# Edits to a nanobody modelled against a RelE/ParE family toxin

The starting design was a 126-residue nanobody (VHH), modelled on a type II toxin-antitoxin system RelE/ParE family toxin from Gammaproteobacteria.

Target sequence: MAFTLSQQAEQDLIDIFITGAKQFGIAQAKRYHLQFKNTFEFLAAHPQAAPLRTEIEPPVRIHPTGSHLVIYQQMVDSSIFIIRICHSHEDWLSKGF

Starting design: QVQLVESGGGLVQAGGSLRLSCAVSGRTSGNFVIGWFRQAPGKEREFVAGISWYGDTTYVADSAKGRFTISRDNAKNSVYLQMDSLKPEDTALYYCAAFVLSYDGGIRELTWEFYWGQGTQVTVSS

Backbone model:
Amino acid sequence: MAFTLSQQAEQDLIDIFITGAKQFGIAQAKRYHLQFKNTFEFLAAHPQAAPLRTEIEPPVRIHPTGSHLVIYQQMVDSSIFIIRICHSHEDWLSKGF
Amino acid sequence: QVQLVESGGGLVQAGGSLRLSCAVSGRTSGNFVIGWFRQAPGKEREFVAGISWYGDTTYVADSAKGRFTISRDNAKNSVYLQMDSLKPEDTALYYCAAFVLSYDGGIRELTWEFYWGQGTQVTVSS
């Protein structure tokens, strides 16, 4: 199974890496970003691991990684599409996608 | 892939200024950040400043805030670090760096790549 990142999700990963490198150094930032890669591979293998949140428009699935939430959908071809990666303390719901 | 060549280092007195340049060549498409890291003797390499290649987002370490400014010149494929109000503790080897998000092998393989220049020495005397 495959995964694809939105343009904004790719930017989210870059922002997370730079913030981590700034605050904790390169080694820690790299370790944290391996967690995201592992999460994306896991979700690609198990697209319905997180419940579908139908109260959100459009409906999405949300899976935690570290201090962040991976927001994704399962596509018609059973691949997953990573929409955003948001900090868990961020009010991402009110911002929309 | 991406090649980075630094210039502009040197010896300055405390309170002085330097402008570092990083010439970027090779593949410049995709999502990546170009920035500066530094390494003083006996210390780990630390982040100084960075800028999105296709956006206007800049990042500056707390130790450099208000003193260092990062900028980009698209026409020259170059990134600059303007360093003002230099202190002896800024003495270090400064590296231009790029990190790139790549989908090598298609969308099934997410790879982070890190590219480094050779470094340029900055020495700040008291």
């Amino acid at each position: 199974m495959a995964f694809t990142l939105s343009q904004q999700a790719e930017q989210d990963l870059i922002d997370i890496f730079i913030t981590g490198a700034k605050q904790f150094g390169i080694a820690q930032a790299k370790r944290y970003h391996l967690q995201f890669k592992n999460t994306f591979e896991f979700l690609a293998a198990h697209p319905q691991a997180a419940p579908l949140r139908t109260e959100i428009e459009p409906p999405v699935r949300i899976h935690p990684t570290g201090s962040h939430l991976v927001i994704y959908q399962q596509m018609v071809d059973s691949s997953i599409f990573i929409i955003r990666i948001c900090h868990s303390h961020e009010d991402w719901l009110s911002k929309g996608f | 892939q991406v090649q980075l060549v630094e210039s502009g280092g040197g010896l300055v007195q405390a309170g002085g200024s330097l402008r570092l340049s990083c010439a970027v060549s090779g593949r410049t498409s995709g999502n990546f950040v170009i920035g500066w890291f530094r390494q003083a003797p006996g210390k780990e390499r630390e982040f100084v400043a960075g800028i999105s290649w296709y956006g206007d987002t800049t990042y500056v370490a707390d130790s450099a805030k208000g003193r260092f400014t990062i900028s980009r010149d698209n026409a020259k494929n170059s990134v600059y670090l303007q360093m003002d109000s230099l202190k002896p503790e800024d003495t270090a080897l400064y590296y231009c760096a790029a990190f790139v998000l790549s989908y090598d092998g298609g969308i099934r393989e997410l790879t982070w790549e890190f590219y480094w220049g050779q470094g340029t020495q900055v020495t700040v005397s008291s």

Numbering is sequential along each chain. CDR1 and CDR2 lay against the target helix bearing E10, I14, D15 and I18, and framework aromatics met target I18, K22 and I26. CDR3 reached from the target's N-terminal strand to its helical residues F17, H33, K37 and F40.

All structures and binding outcomes were computed, not measured. Each mutant was compared with the parent sequence, the best design up to that point.

## G55T

G55 in CDR2 had no steady target contact. The prediction was that a binder given threonine here would bind no differently, so the parent sequence stayed. T55 touched target Q11, while binder K65 came near the like-charged target K22, possibly offsetting any gain.

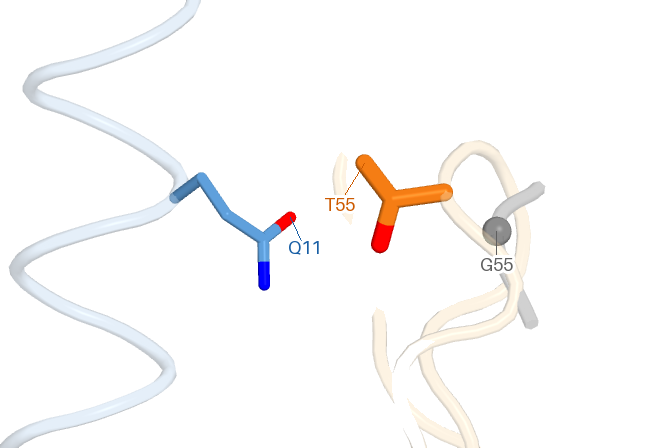
G55T beside target Q11, with the old side chain gray, the new one orange and target residues blue. Throughout, dashed lines are the polar contacts of just the one model drawn; some don't hold up in repeat predictions, and the text doesn't count them.

## N31R + T111E

N31 in CDR1 hydrogen-bonded to target E10 and touched I14; T111 in CDR3 had no steady contact. Predicted binding strength was higher, and this mutant became the parent sequence. R31 formed a salt bridge with target E10, and E111 formed one with target K37. Complementary charges probably helped, although neither edit was tried alone.

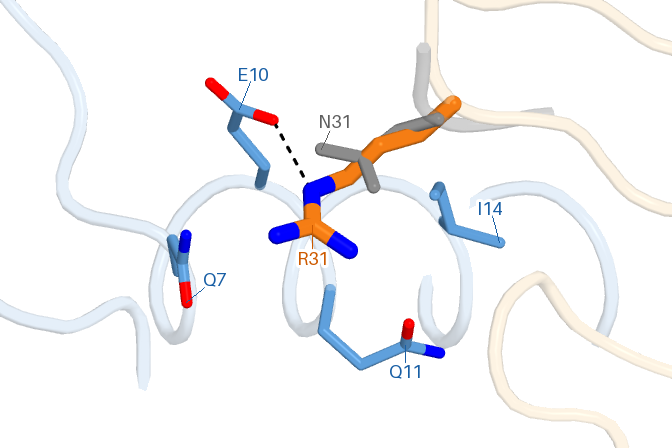
N31R with target Q7, E10, Q11 and I14.

## S52A

S52 in CDR2 only grazed target Q11. The modelled interface bound no differently with alanine, and the edit was dropped. A52 made no steady contact, suggesting that the serine hydroxyl contributed little in this background.

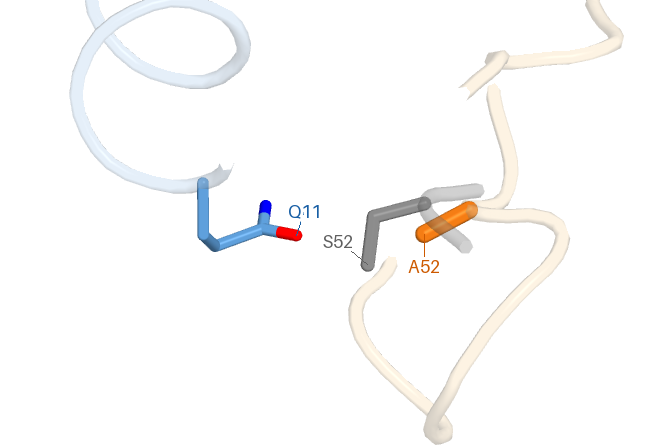
S52A beside target Q11.

## Y59F

Y59 in CDR2 rested against target D15 and I18 and hydrogen-bonded to D15. Following Y59F, predicted binding was greatly reduced, and tyrosine was retained. F59 touched both residues but could not form the hydrogen bond. A bare ring probably suited the neighbouring carboxylate poorly.

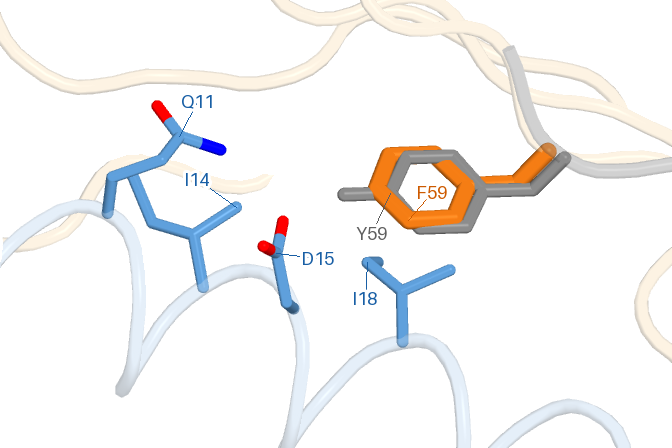
Y59F with target Q11, I14, D15 and I18.

## G55T with R31 and E111

G55 still lacked a steady contact when threonine was tried on the updated parent sequence. Tighter binding was computed, and the edit was carried forward. T55 again met target Q11, and binder L101 gained contact with target I14. The edit's value apparently depended on its background.

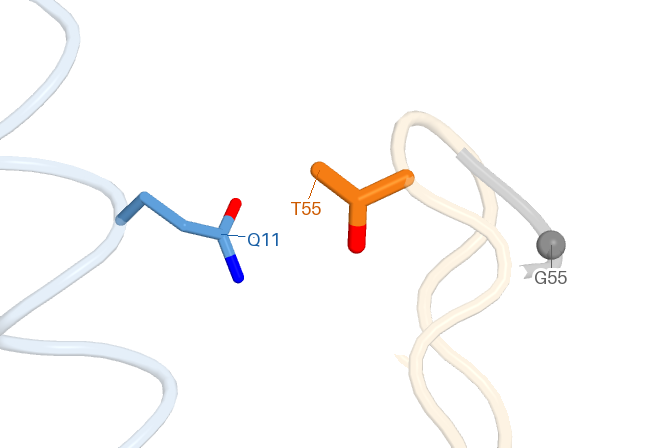
G55T beside target Q11, with the old binder laid onto the new pose.

## L101P

L101 in CDR3 lay against target L13 and I14. With proline here, the binder was expected to bind far worse, and the edit was rejected. P101 touched only I14, and binder Y103 lost a hydrogen bond to the backbone of target L5. Proline's constrained backbone may have displaced the loop.

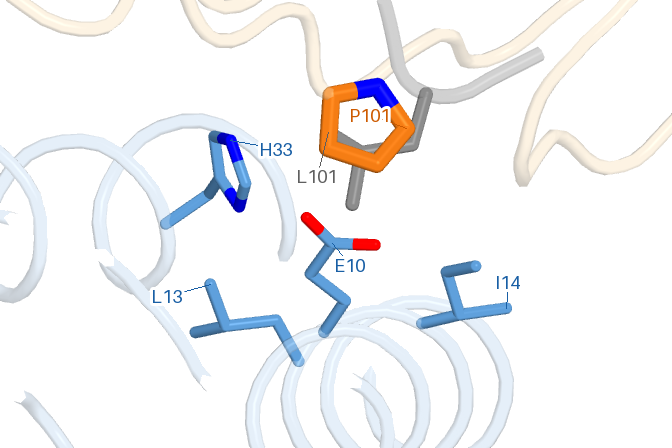
L101P with target E10, L13, I14 and H33.

## F99V

F99 in CDR3 contacted target F17, I18 and I26. Computed binding strength seemed level with that of the parent sequence, which was retained. V99 kept F17 and I18, while binder F114 picked up I26, perhaps compensating for the smaller side chain.

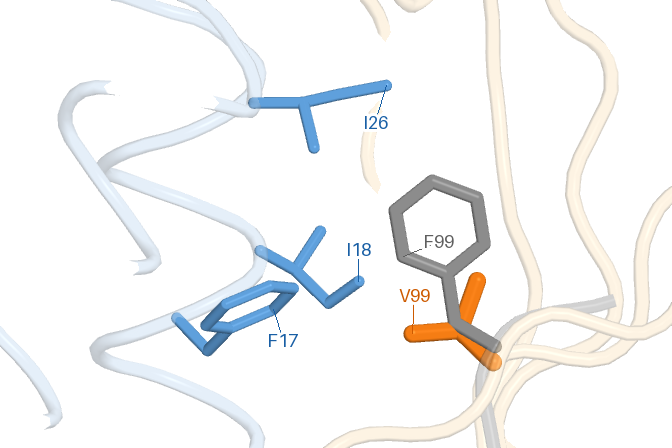
F99V with target F17, I18 and I26.

## Y103N + W112L

In CDR3, Y103 touched target T4, L5 and E10 and hydrogen-bonded to the L5 backbone. W112 touched target I14, F17 and H33, hydrogen-bonding to H33. The mutant's interface was predicted to bind worse, and neither edit was kept. N103 had no steady contact, and L112 lost I14 and the hydrogen bond. Either smaller side chain could have been responsible.

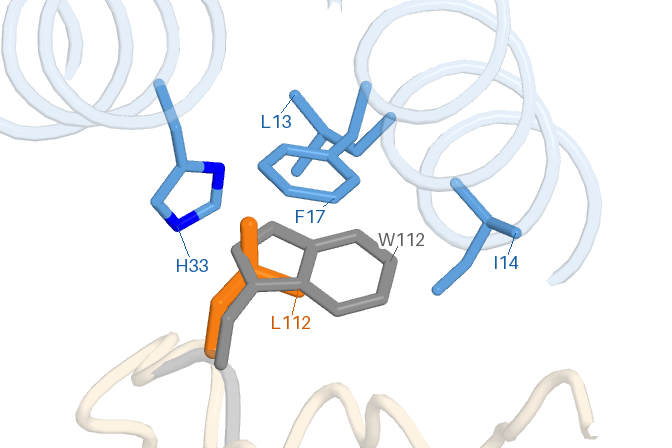
W112L with target L13, I14, F17 and H33.

## F114G

F114 in CDR3 rested on target F17 and K30. After its replacement by glycine, modelled binding was enhanced, giving a new parent sequence. G114 had no steady contact, but binder S52 gained a hydrogen bond to target Q11, binder V33 reached target I14, and binder Y103 reached target F3. Removing the ring may have let the nanobody settle more favorably, despite some lost contacts.

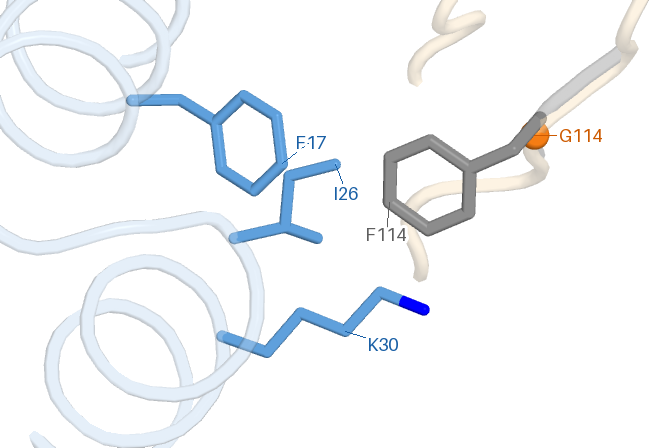
F114G with target F17, I26 and K30.

## E111L

Binder E111 formed a salt bridge with target K37. Much weaker binding was computed for leucine, which was discarded. L111 still touched K37 but could not pair with its charge, the likely cause of the loss.

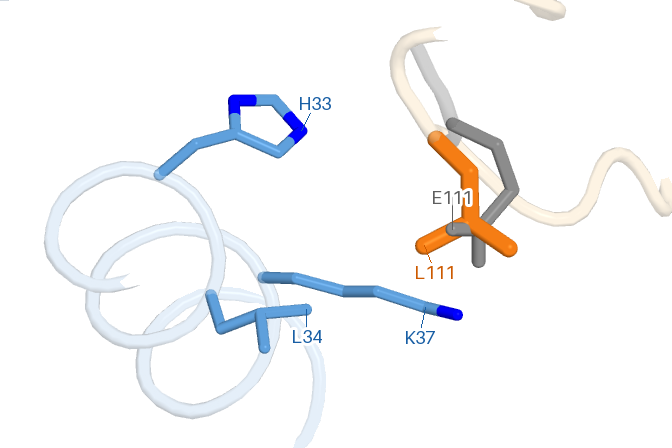
E111L with target H33, L34 and K37.

## Y103F

Binder Y103 now touched target F3, T4, L5 and E10 and retained its hydrogen bond to the L5 backbone. Given phenylalanine, the binder was predicted to bind far worse, so tyrosine stayed. F103 contacted only E10, suggesting that the hydroxyl had held the ring against the target's strand.

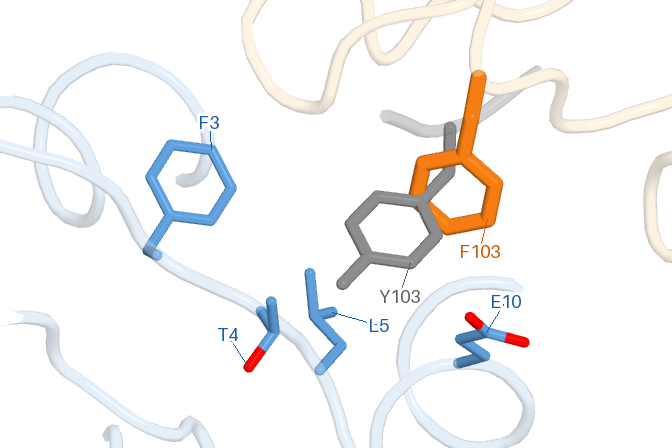
Y103F with target F3, T4, L5 and E10.

## Y103F + G114F

This mutant replaced the strand-contacting Y103 and restored phenylalanine at G114, which had no steady contact. Its predicted binding strength was far below that of the parent sequence, and it was dropped. F114 regained target F17 and K30, but F103 touched only target F3. Since Y103F alone had fared similarly, the restored ring apparently offered no rescue.

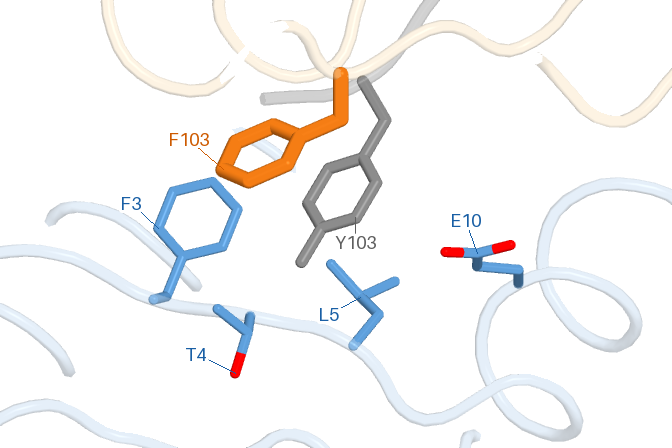
Y103F in the double mutant, with target F3, T4, L5 and E10.

## S52L + F99I

Binder S52 hydrogen-bonded to target Q11, and binder F99 touched target F17 and I26. The modelled interface bound far worse, and both edits were rejected. L52 exchanged the hydrogen bond for contact with target I14, I99 lost I26, and binder T55 lost Q11. Leucine may have crowded CDR2, or I26 may have mattered more without F114; the two effects were not separated.

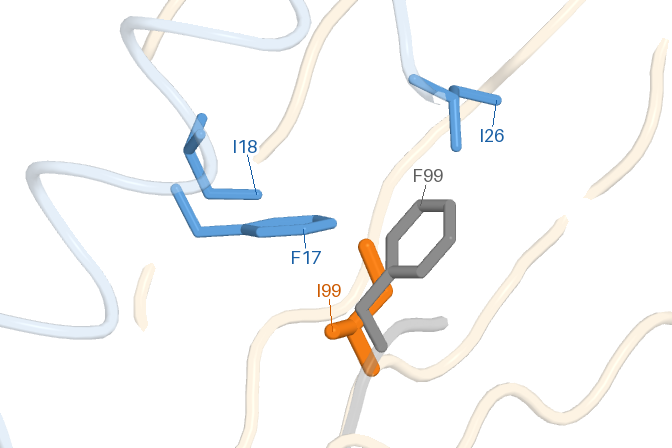
F99I with target F17, I18 and I26.

## Y103Q

Binder Y103 lay along target F3 to L5 and against E10. Following Y103Q, computed binding was sharply reduced, and the parent sequence stood. Q103 touched L5 and hydrogen-bonded to E10, but lost F3, T4 and the backbone bond. Together with Y103F, this suggested that both ring and hydroxyl were needed.

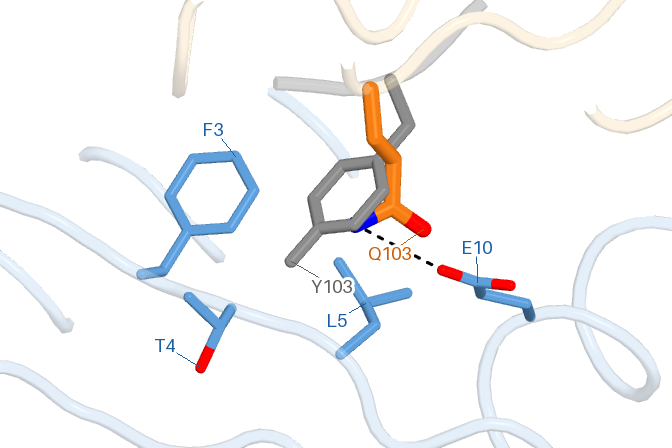
Y103Q with target F3, T4, L5 and E10.

## S52D

Binder S52 was hydrogen-bonded to target Q11. Essentially unaltered binding was computed for aspartate, which was not adopted. D52 kept that bond but sat near the like-charged target D15. A new hydrogen bond from binder R31 to Q11 may have balanced the repulsion.

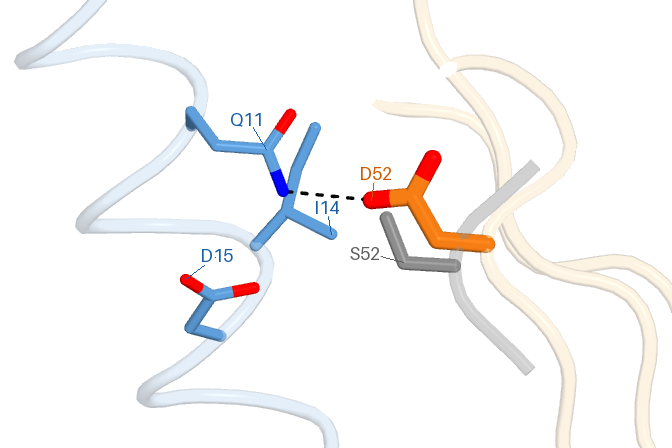
S52D with target Q11, I14 and D15.

## R31T + F99S

Binder R31 formed a salt bridge with target E10 and touched I14, while binder F99 met target F17 and I26. With both replaced, the binder was expected to bind far worse, and the mutant was discarded. Its placement was too uncertain to assign contacts. Losing a charge and a hydrophobic side chain together may have unseated it.

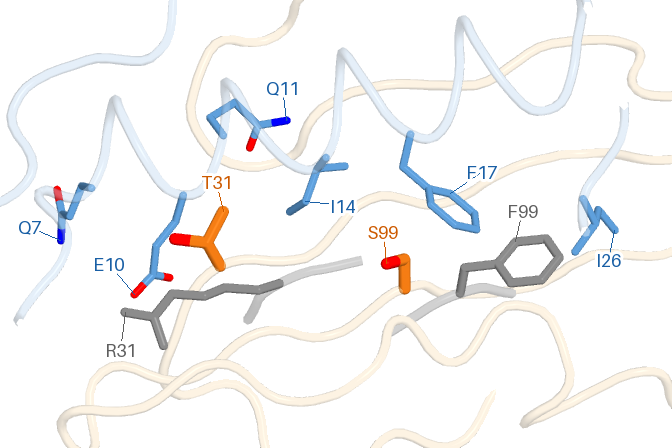
R31T + F99S with target Q7, E10, Q11, I14, F17 and I26.

## E111D

Binder E111 was paired with target K37. Predicted binding strength was lower with aspartate, so glutamate remained. D111 preserved the salt bridge, although binder V33 lost target I14. The contacts did not clearly explain the result; shorter reach may have strained the pairing.

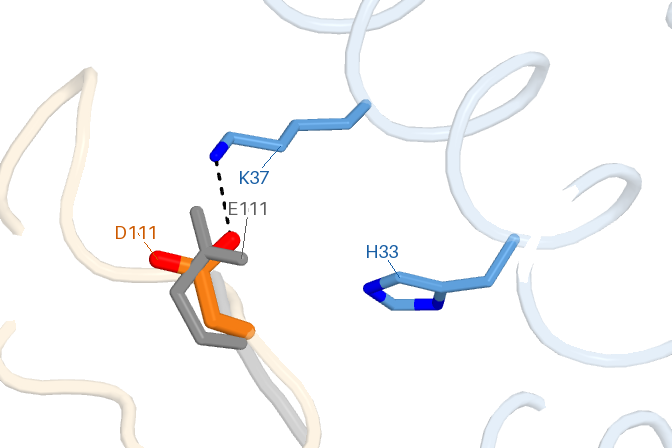
E111D with target H33 and K37.

## G105A + W112F

In CDR3, G105 grazed target A2 and F3, while W112 touched target I14, F17 and H33 and hydrogen-bonded to H33. The mutant's interface was predicted to bind better, and both edits were kept. A105 brushed target F3 and T4, and F112 retained all three neighbours without the hydrogen bond. Binder R31 exchanged its salt bridge with target E10 for a hydrogen bond to Q11. Alanine may have stiffened the loop, or the smaller ring may have fitted better; neither edit was isolated.

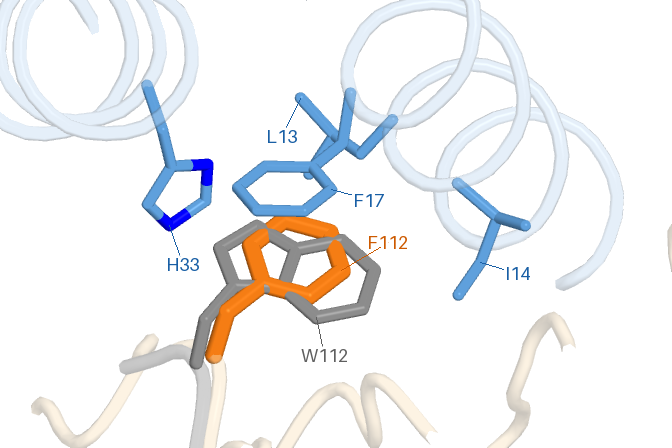
W112F with target L13, I14, F17 and H33.

## Final design and target preferences

The best design carried N31R + G55T + G105A + T111E + W112F + F114G. It had a confidently modelled interface and was predicted to bind far better than the start.

Final design: QVQLVESGGGLVQAGGSLRLSCAVSGRTSGRFVIGWFRQAPGKEREFVAGISWYTDTTYVADSAKGRFTISRDNAKNSVYLQMDSLKPEDTALYYCAAFVLSYDAGIRELEFEGYWGQGTQVTVSS

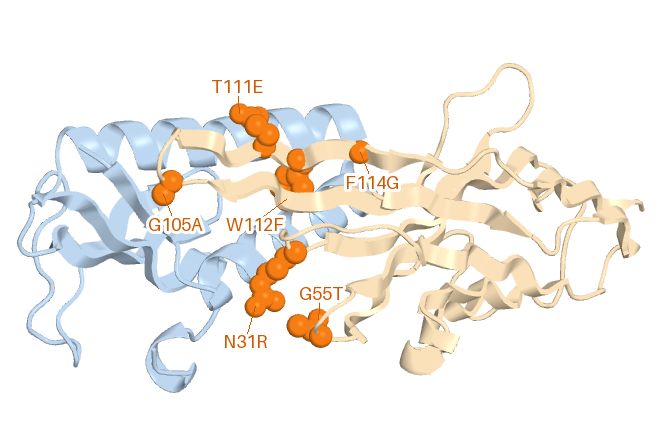
The final complex, with the target pale blue, the binder pale orange and side chains differing from the start as orange spheres.

The predictions favored hydrophobic cover for target L13, I14, F17, I18 and I26, supplied by binder V33, F37, F47, F99, L101, F112 and W116. Binder L110 also reached target F3, H33, K37 and F40, but was never varied. Position 99 tolerated valine while F114 was present, and position 114 did better as glycine than as phenylalanine.

Around this patch, the predictions favored tyrosine at binder 103 for the target's N-terminal strand and glutamate at 111 for target K37. They also favored tyrosine at 59, although its hydrogen bond to target D15 was not seen in the final model. Near target E10 and Q11, the best design used polar side chains: R31, S52 and T55.

The changes to avoid, on these predictions, were removing either tyrosine hydroxyl, replacing Y103 with glutamine, shortening or neutralizing E111, and placing proline at 101.